# Mutations in a nanobody against a glutaredoxin domain-containing protein

The target was a glutaredoxin domain-containing protein from unclassified Candidatus Peregrinibacteria.

Target sequence: MHTCLTMPTFDLYCFPHCVDCEMLKEELRRRKIPFSNHDVSSSAAELTSMKVLTEGIVHFPVLVVDKDTEHIRVAAGLEDAKWLL

Starting nanobody, numbered sequentially along the chain: QVQLQESGGGLVQPGGSLRLSCAASGLISDISIMSWYRQAPGKERELVATTWTDLDVIQYADSVKGRFTISRDNAKNTVSLQMNSLKPEDTAVYYCNLHQIYLRGSESYWGQGTQVTVSS

Modelled complex:
């Protein structure tokens, strides 16, 4: 049997010195989950992109699973983000 | 051009309180982050507290949680740090930081610092 497997993608929205963000990054690394980091303090475009995904909710860290797909899942806050893992 | 001026530092006994203030002058972006950092002799500068413009995002270093409170007056472009239950370990130069966020980019400004000394 042959299947085409698509691994989930993880996009993390954070800013420097966010304590909960660093805790989530450490958990992702412990589980060996690769992720893309987005610094929302680097530009208003980054912050706006995150707010579109969270429907206006601002609660860090924001974790997005399978961004740009119909199976997207979004969590805002450390505890909600850990639930998506 | 943006300039930052810290005030409120000084000498205080352990268990005492101080209130730091930082006033920003110049053109301030719609989205910005104001923070307090501190640097003790021989140590790296570390974050103490952060607050964002008009967002409910506030962060504290673990070592100051419950003792320090950051607040911001957007009308005056001023951030304050109320420091209670001060310890000798809090002795440092405290720096104000303004991080301005633009559509495509960002920029940080630093104050010159204000000394806080906690000693009997």
């Amino acid at each position: 049997m042959h299947t085409c497997l698509t691994m989930p993608t993880f996009d993390l929205y954070c800013f420097p010195h966010c304590v909960d963000c660093e805790m989530l990054k450490e958990e992702l690394r412990r589980r060996k989950i690769p992720f893309s980091n987005h610094d929302v303090s680097s530009s208003a475009a980054e912050l706006t992109s995150m707010k579109v995904l969270t429907e206006g909710i601002v609660h860090f860290p924001v974790l997005v699973v399978d961004k740009d797909t119909e199976h997207i899942r979004v969590a805002a806050g450390l505890e909600d983000a850990k639930w998506l893992l | 051009q943006v300039q930052l001026q810290e005030s409120g530092g000084g000498l205080v006994q352990p268990g005492g309180s101080l209130r730091l203030s930082c006033a920003a002058s110049g053109l301030i972006s719609d989205i910005s982050i104001m923070s307090w950092y501190r640097q003790a002799p021989g140590k790296e500068r570390e974050l103490v507290a952060t607050t964002w413009t008009d967002l409910d995002v506030i962060q504290y270093a673990d070592s100051v949680k419950g003792r320090f409170t950051i607040s911001r007056d957007n009308a005056k472009n001023t951030v304050s740090l109320q420091m209670n239950s001060l310890k000798p370990e809090d002795t440092a130069v405290y720096y104000c930081n303004l991080h301005q966020i633009y559509l495509r980019g960002s920029e940080s400004y630093w104050g010159q610092g204000t000394q806080v000394t906690v000693s009997s």

All structures and effects on binding described here were computed, and none was measured.

## Q100E, Y102L and S108D

The first variant carried three CDR3 mutations, Q100E, Y102L and S108D. Binder Y102 had formed a backbone-to-backbone hydrogen bond with target A44, while Q100 and S108 had no consistent partner.

Together, the mutations were predicted to stabilize the complex, and the variant became the parent sequence. L102 kept the bond, which needs no aromatic side chain, and neither acidic residue engaged the target. The contacts did not explain the gain.

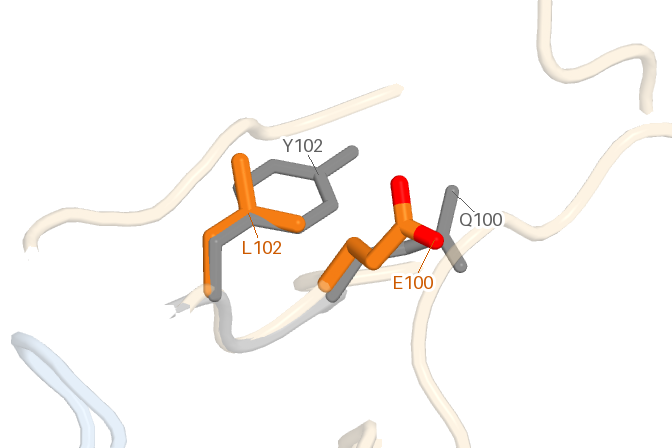
Y102L and Q100E, with old side chains in gray and new ones in orange; target residues, blue elsewhere, are too distant to be drawn. These views use one predicted model apiece and draw its polar contacts as dashes; the description keeps to bonds found in a majority of the models.

## S32N, L103E and R104E

S32N in CDR1 was combined with L103E and R104E in CDR3. Binder S32 had no regular contact, the L103 backbone bonded to that of target A45, and R104 grazed target S43.

Computed binding stayed about level, and the parent sequence was kept. The new residues behaved like the old ones, although binder L55 lost contact with target L47. The tolerance of a large charge change suggested that these CDR3 side chains contributed little.

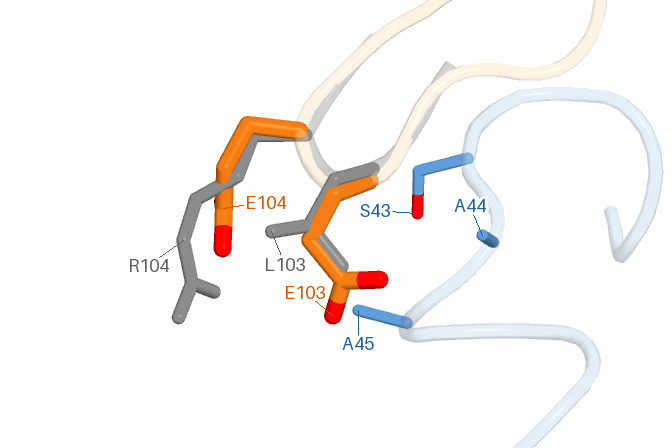
L103E and R104E beside target S43, A44 and A45.

## H99N

The single mutation H99N replaced a CDR3 histidine that lay against target S41 and hydrogen-bonded to its backbone.

It was expected to reduce affinity sharply and was discarded. The nanobody could no longer be placed reliably on the target. Asparagine can also form hydrogen bonds, but it probably lacked the reach and packing surface of the imidazole ring.

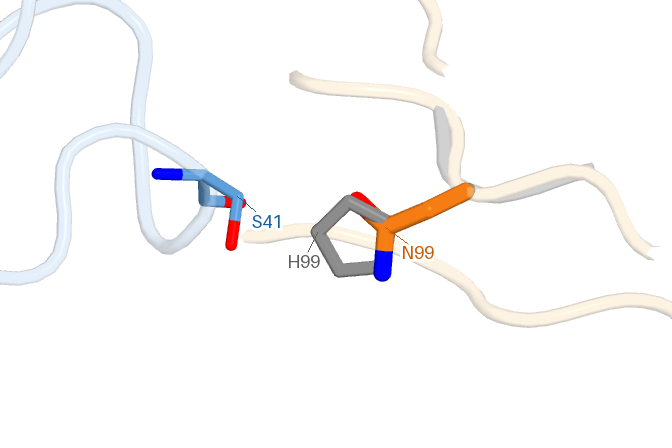
H99N with target S41.

## Q59Y, L103T and R104N

This variant joined Q59Y in CDR2 to L103T and R104N. Binder Q59 had rested on target F15 and hydrogen-bonded to the backbone of target V19. L103 made its backbone bond to target A45, and R104 brushed target S43.

Computed binding went down, so the parent sequence remained. Y59 still met target F15 but lost the bond to V19. T103 only skimmed target S43 to A45, and N104 stayed marginal. Losing the hydrogen bonds to the target backbone was a plausible cause, though the mutations were not separated.

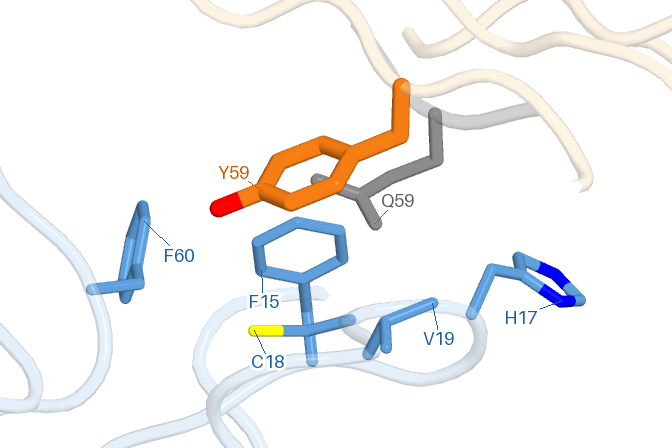
Q59Y among target F15, H17, C18, V19 and F60.

## S32A, I101V and L103G

S32A, I101V and L103G each made a side chain smaller. Binder I101 had packed against target S41, S43 and A44, L103 bonded to the backbone of target A45, and S32 had no lasting contact.

The combination was expected to enhance affinity and was carried forward. The nanobody shifted, leaving V101 on target S41 alone and A32 and G103 without partners. Binder I33 now reached target F15, binder L47 met target V19, and binder T50 hydrogen-bonded to the backbone of target H17. In exchange, binder W52 and L55 left target L47, and L55 also left target V58. A smaller, more flexible CDR3 may have let the nanobody settle against the target's F15–H17 loop.

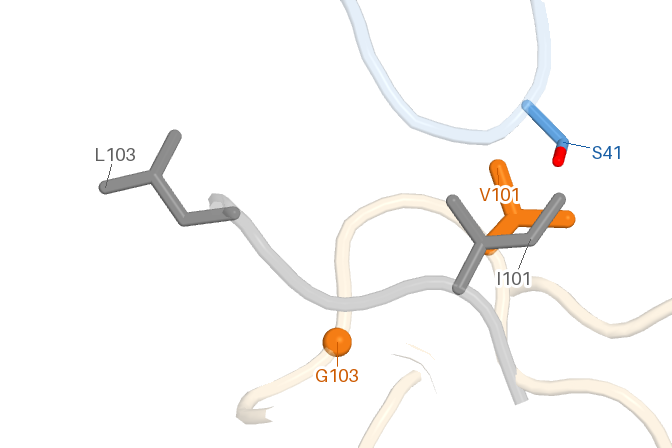
I101V and L103G near target S41, with the earlier binder overlaid on the variant's pose.

## L102I

L102I exchanged leucine for its isomer. In the shifted pose, binder L102 shared a backbone hydrogen bond with target S41 and lay along target S42, S43 and A44.

The mutation was predicted to destabilize the complex severely and was dropped. No dependable bound structure emerged. Isoleucine branches next to the main chain, which may have crowded the close backbone pairing with the target.

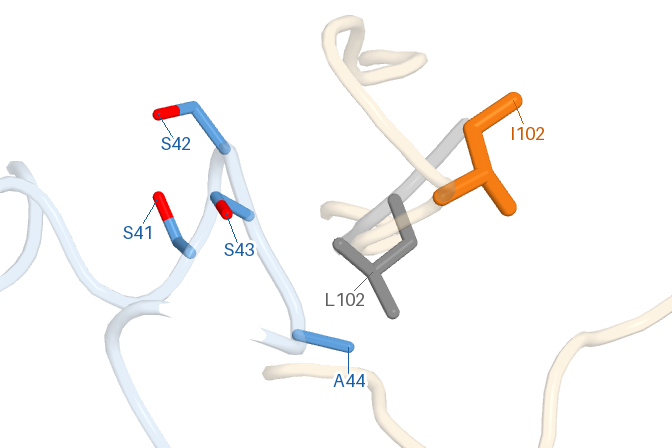
L102I alongside target S41, S42, S43 and A44.

## W52F, V101I and G105D

Next came W52F, V101I and G105D. Binder W52 in CDR2 had covered target F15, V40 and S41, V101 touched target S41, and G105 made no persistent contact.

Computed binding fell steeply, and none of the three was kept. The pose was too uncertain for contacts to be assigned. The smaller ring at position 52 was a reasonable suspect, but restoring isoleucine at 101 or losing glycine's flexibility at 105 could also have disturbed the fit.

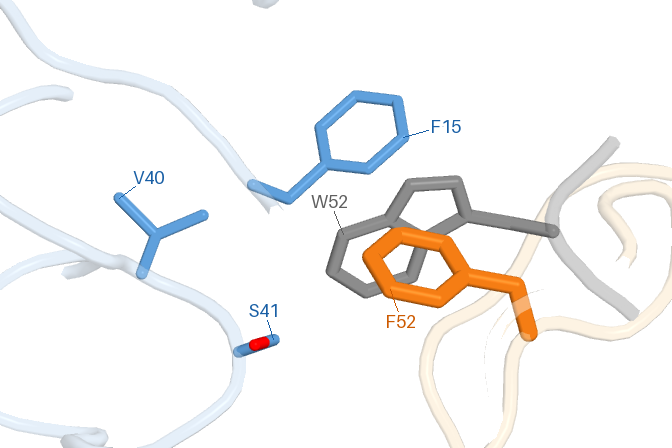
W52F with target F15, V40 and S41.

## G103T

G103T added a side chain at a CDR3 position that had no regular contact with the target.

Affinity was expected to be essentially unchanged, and glycine stayed in the parent sequence. T103 found no partner either, while binder L102 lost contact with target S43. The special flexibility of glycine was apparently unnecessary here.

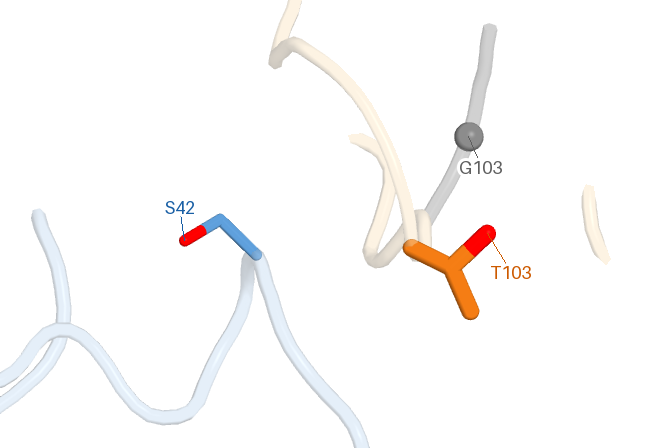
G103T near target S42, with the earlier binder overlaid on the variant's pose.

## I33V, L102F and D108P

I33V, L102F and D108P altered three contact positions. Binder I33 had leaned on target F15, L102 ran along target S41 to A44, and D108 by now hydrogen-bonded to target H17.

The variant was predicted to destabilize the complex greatly and was set aside. V33 still touched target F15, and F102 kept the backbone bond while packing against target S43, A44 and L47. P108 lost the bond to target H17, and binder H99 also stopped packing there. Weaker engagement of that target histidine was the likeliest explanation, although the other mutations may have contributed.

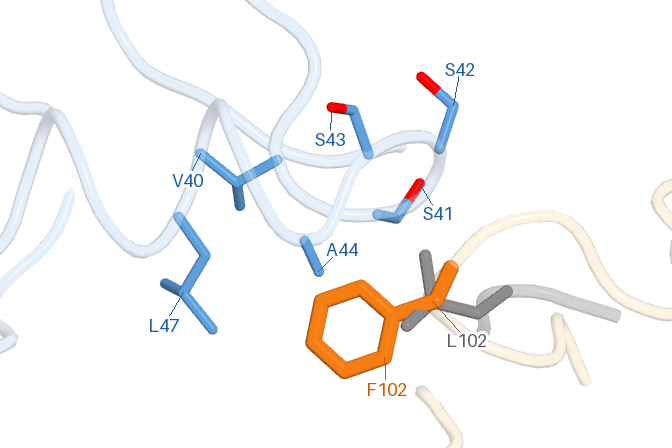
L102F with target V40 to A44 and L47.

## I31D

I31D put an acidic side chain in CDR1. Binder I31 had touched target L47 in the starting design but had no stable contact in the parent sequence.

Computed binding went up markedly, and the mutation was adopted. D31 itself made no consistent contact. Instead, binder L55 gained packing against target V58 and F60, and binder Q59 bonded to the backbone of target F60, while binder H99 lost a hydrogen bond to target S41. The benefit seemed indirect, perhaps through better seating of CDR2, and the contacts did not show how aspartate caused it.

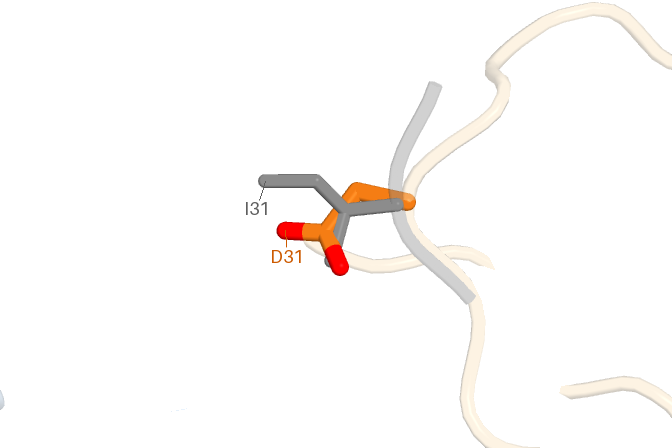
I31D, with no target residue near enough to be drawn.

## I33L, L55A and L102M

This variant combined I33L, L55A and L102M. Binder I33 had contacted target F15, and L55 sat against target L47, V58 and F60. L102 bonded to the backbone of target S41 and touched target S42 and S43.

A large reduction in affinity was expected, and the parent sequence was retained. No reliable pose was found. Alanine probably covered too little of the hydrophobic patch, though the altered shapes at 33 and 102 could have mattered as much.

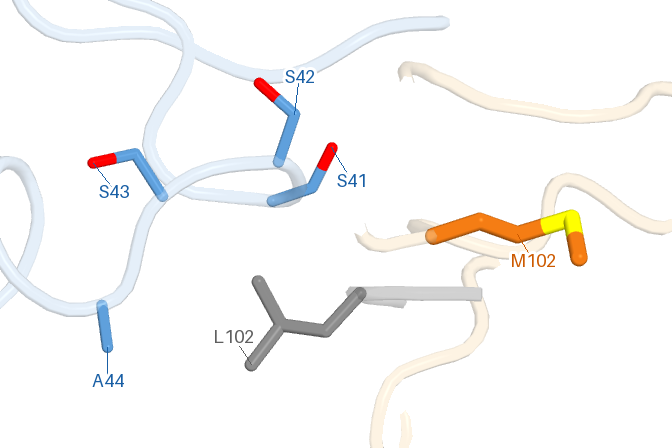
L102M beside target S41 to A44, with the variant overlaid on the parent's pose.

## D108V

D108V replaced the binder aspartate that hydrogen-bonded to target H17.

On its own, it was predicted to destabilize the complex strongly, so aspartate stayed. The binding mode became uncertain. A valine side chain cannot form hydrogen bonds, and together with the earlier proline variant this suggested that position 108 needed a polar partner for target H17.

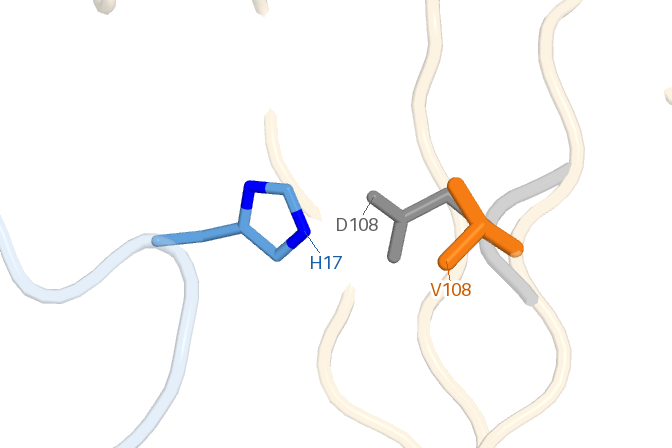
D108V and target H17, with the variant overlaid on the parent's pose.

## I33F, S35G and W52F

I33F and S35G in CDR1 accompanied W52F. Binder I33 and W52 had both packed against target F15, with W52 extending to target V40 and S41. Binder S35 lightly touched target H17.

Computed binding dropped far below that of the parent sequence, and the variant was discarded. Its contacts could not be modelled with confidence. Enlarging one neighbour of target F15 while shrinking another may have spoiled the fit around its ring.

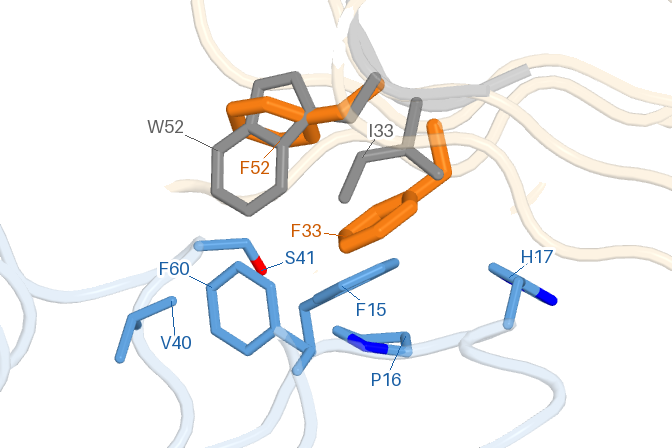
W52F and I33F among target F15, P16, H17, V40, S41 and F60, with the variant overlaid on the parent's pose.

## N97I

N97I introduced a hydrophobic residue at the base of CDR3, where asparagine had hydrogen-bonded to target H17.

The predicted stability of the complex hardly moved, and N97 was kept. I97 packed against target H17, and binder T50 gained contact with target F15. The added packing may have offset the missing bond, since a histidine ring accepts both kinds of interaction.

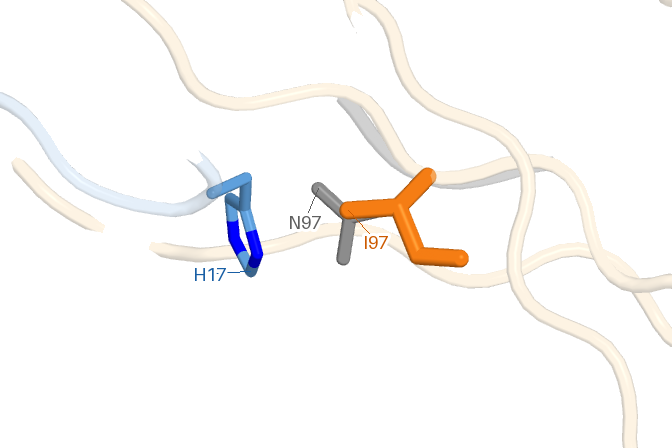
N97I next to target H17.

## T50V, W52Y and V101A

T50V, W52Y and V101A were made together. Binder T50 had touched target H17 and bonded to its backbone, W52 spanned target F15, V40 and S41, and V101 rested on target S41.

These mutations were expected to reduce affinity substantially and were not carried forward. The modelled placement was unreliable. Valine lacks threonine's hydroxyl, and the other two mutations removed nonpolar surface, so any of them could have been responsible.

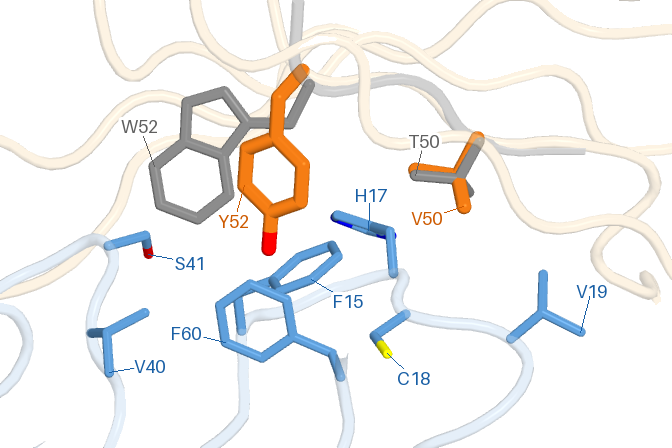
W52Y and T50V among target F15, H17, C18, V19, V40, S41 and F60, with the variant overlaid on the parent's pose.

## W52F, I58R and L102G

Here W52F was paired with I58R and L102G. Binder W52 had packed against target F15, V40 and S41, L102 followed target S41 to S43, and I58 had no regular partner.

Computed binding went down heavily, leaving the parent sequence in place. In a shifted pose, F52 touched target F15, V40 and F60, while R58 and G102 made no lasting contact. Binder I33 moved from target F15 to S41, and binder Y37 lost target H17. Binder D31 gained packing with target L47 and a salt bridge to target K51, which apparently could not compensate for the lost backbone pairing and loop contacts.

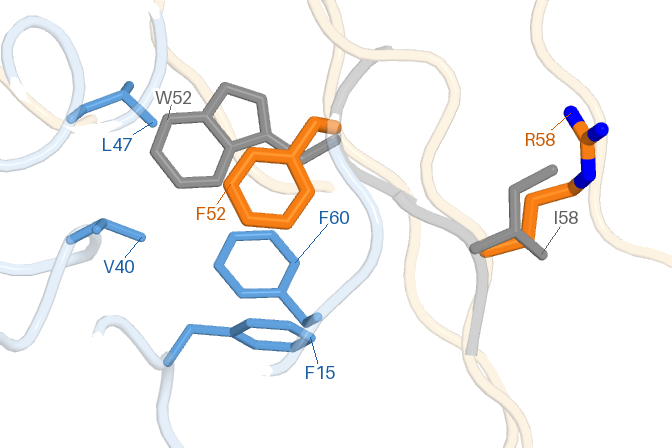
W52F and I58R with target F15, V40, L47 and F60, with the earlier binder overlaid on the variant's pose.

## I31D, S32A, Q100E, I101V, Y102L, L103G and S108D combined

The best design carried these seven mutations. It was predicted to bind far better than the starting nanobody, with a confidently modelled interface.

Final sequence: QVQLQESGGGLVQPGGSLRLSCAASGLISDDAIMSWYRQAPGKERELVATTWTDLDVIQYADSVKGRFTISRDNAKNTVSLQMNSLKPEDTAVYYCNLHEVLGRGSEDYWGQGTQVTVSS

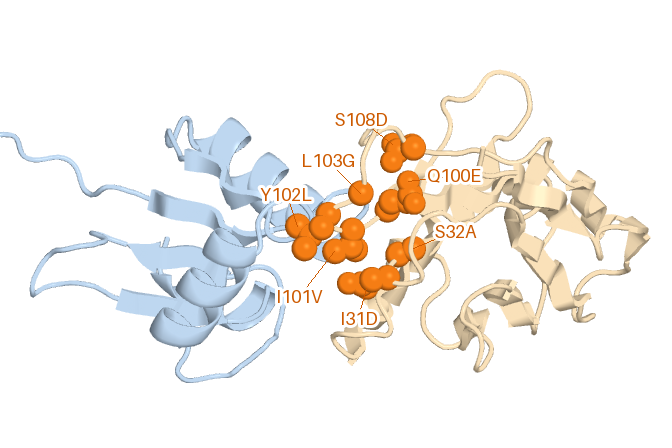
The whole final complex, with the target in pale blue, the binder in pale orange and mutated side chains as orange spheres.

The predictions favored a binder that surrounded target H17, using hydrogen bonds from Y37, T50, N97 and D108 and packing from H99 and framework L47. Aspartate was strongly preferred to valine at 108, as was histidine to asparagine at 99 in the earlier pose. Position 97 accepted either asparagine or isoleucine.

They also favored hydrophobic side chains at binder I33, W52, L55 and V57, covering target F15, V40, L47, V58 and F60, with a polar Q59 bonding to the backbone of target V19, D20 and F60. Along target S41 to S43, the preferred arrangement was valine at binder 101 and leucine at 102, whose backbone paired with the target's. Outside the direct contacts, aspartate was favored over isoleucine at binder 31, and position 103 was tolerant.

The predictions argued against isoleucine at binder 102 and against removing the polar group at 108. Replacing W52 also looked risky: every variant that did so had much lower computed binding, although each carried other mutations too.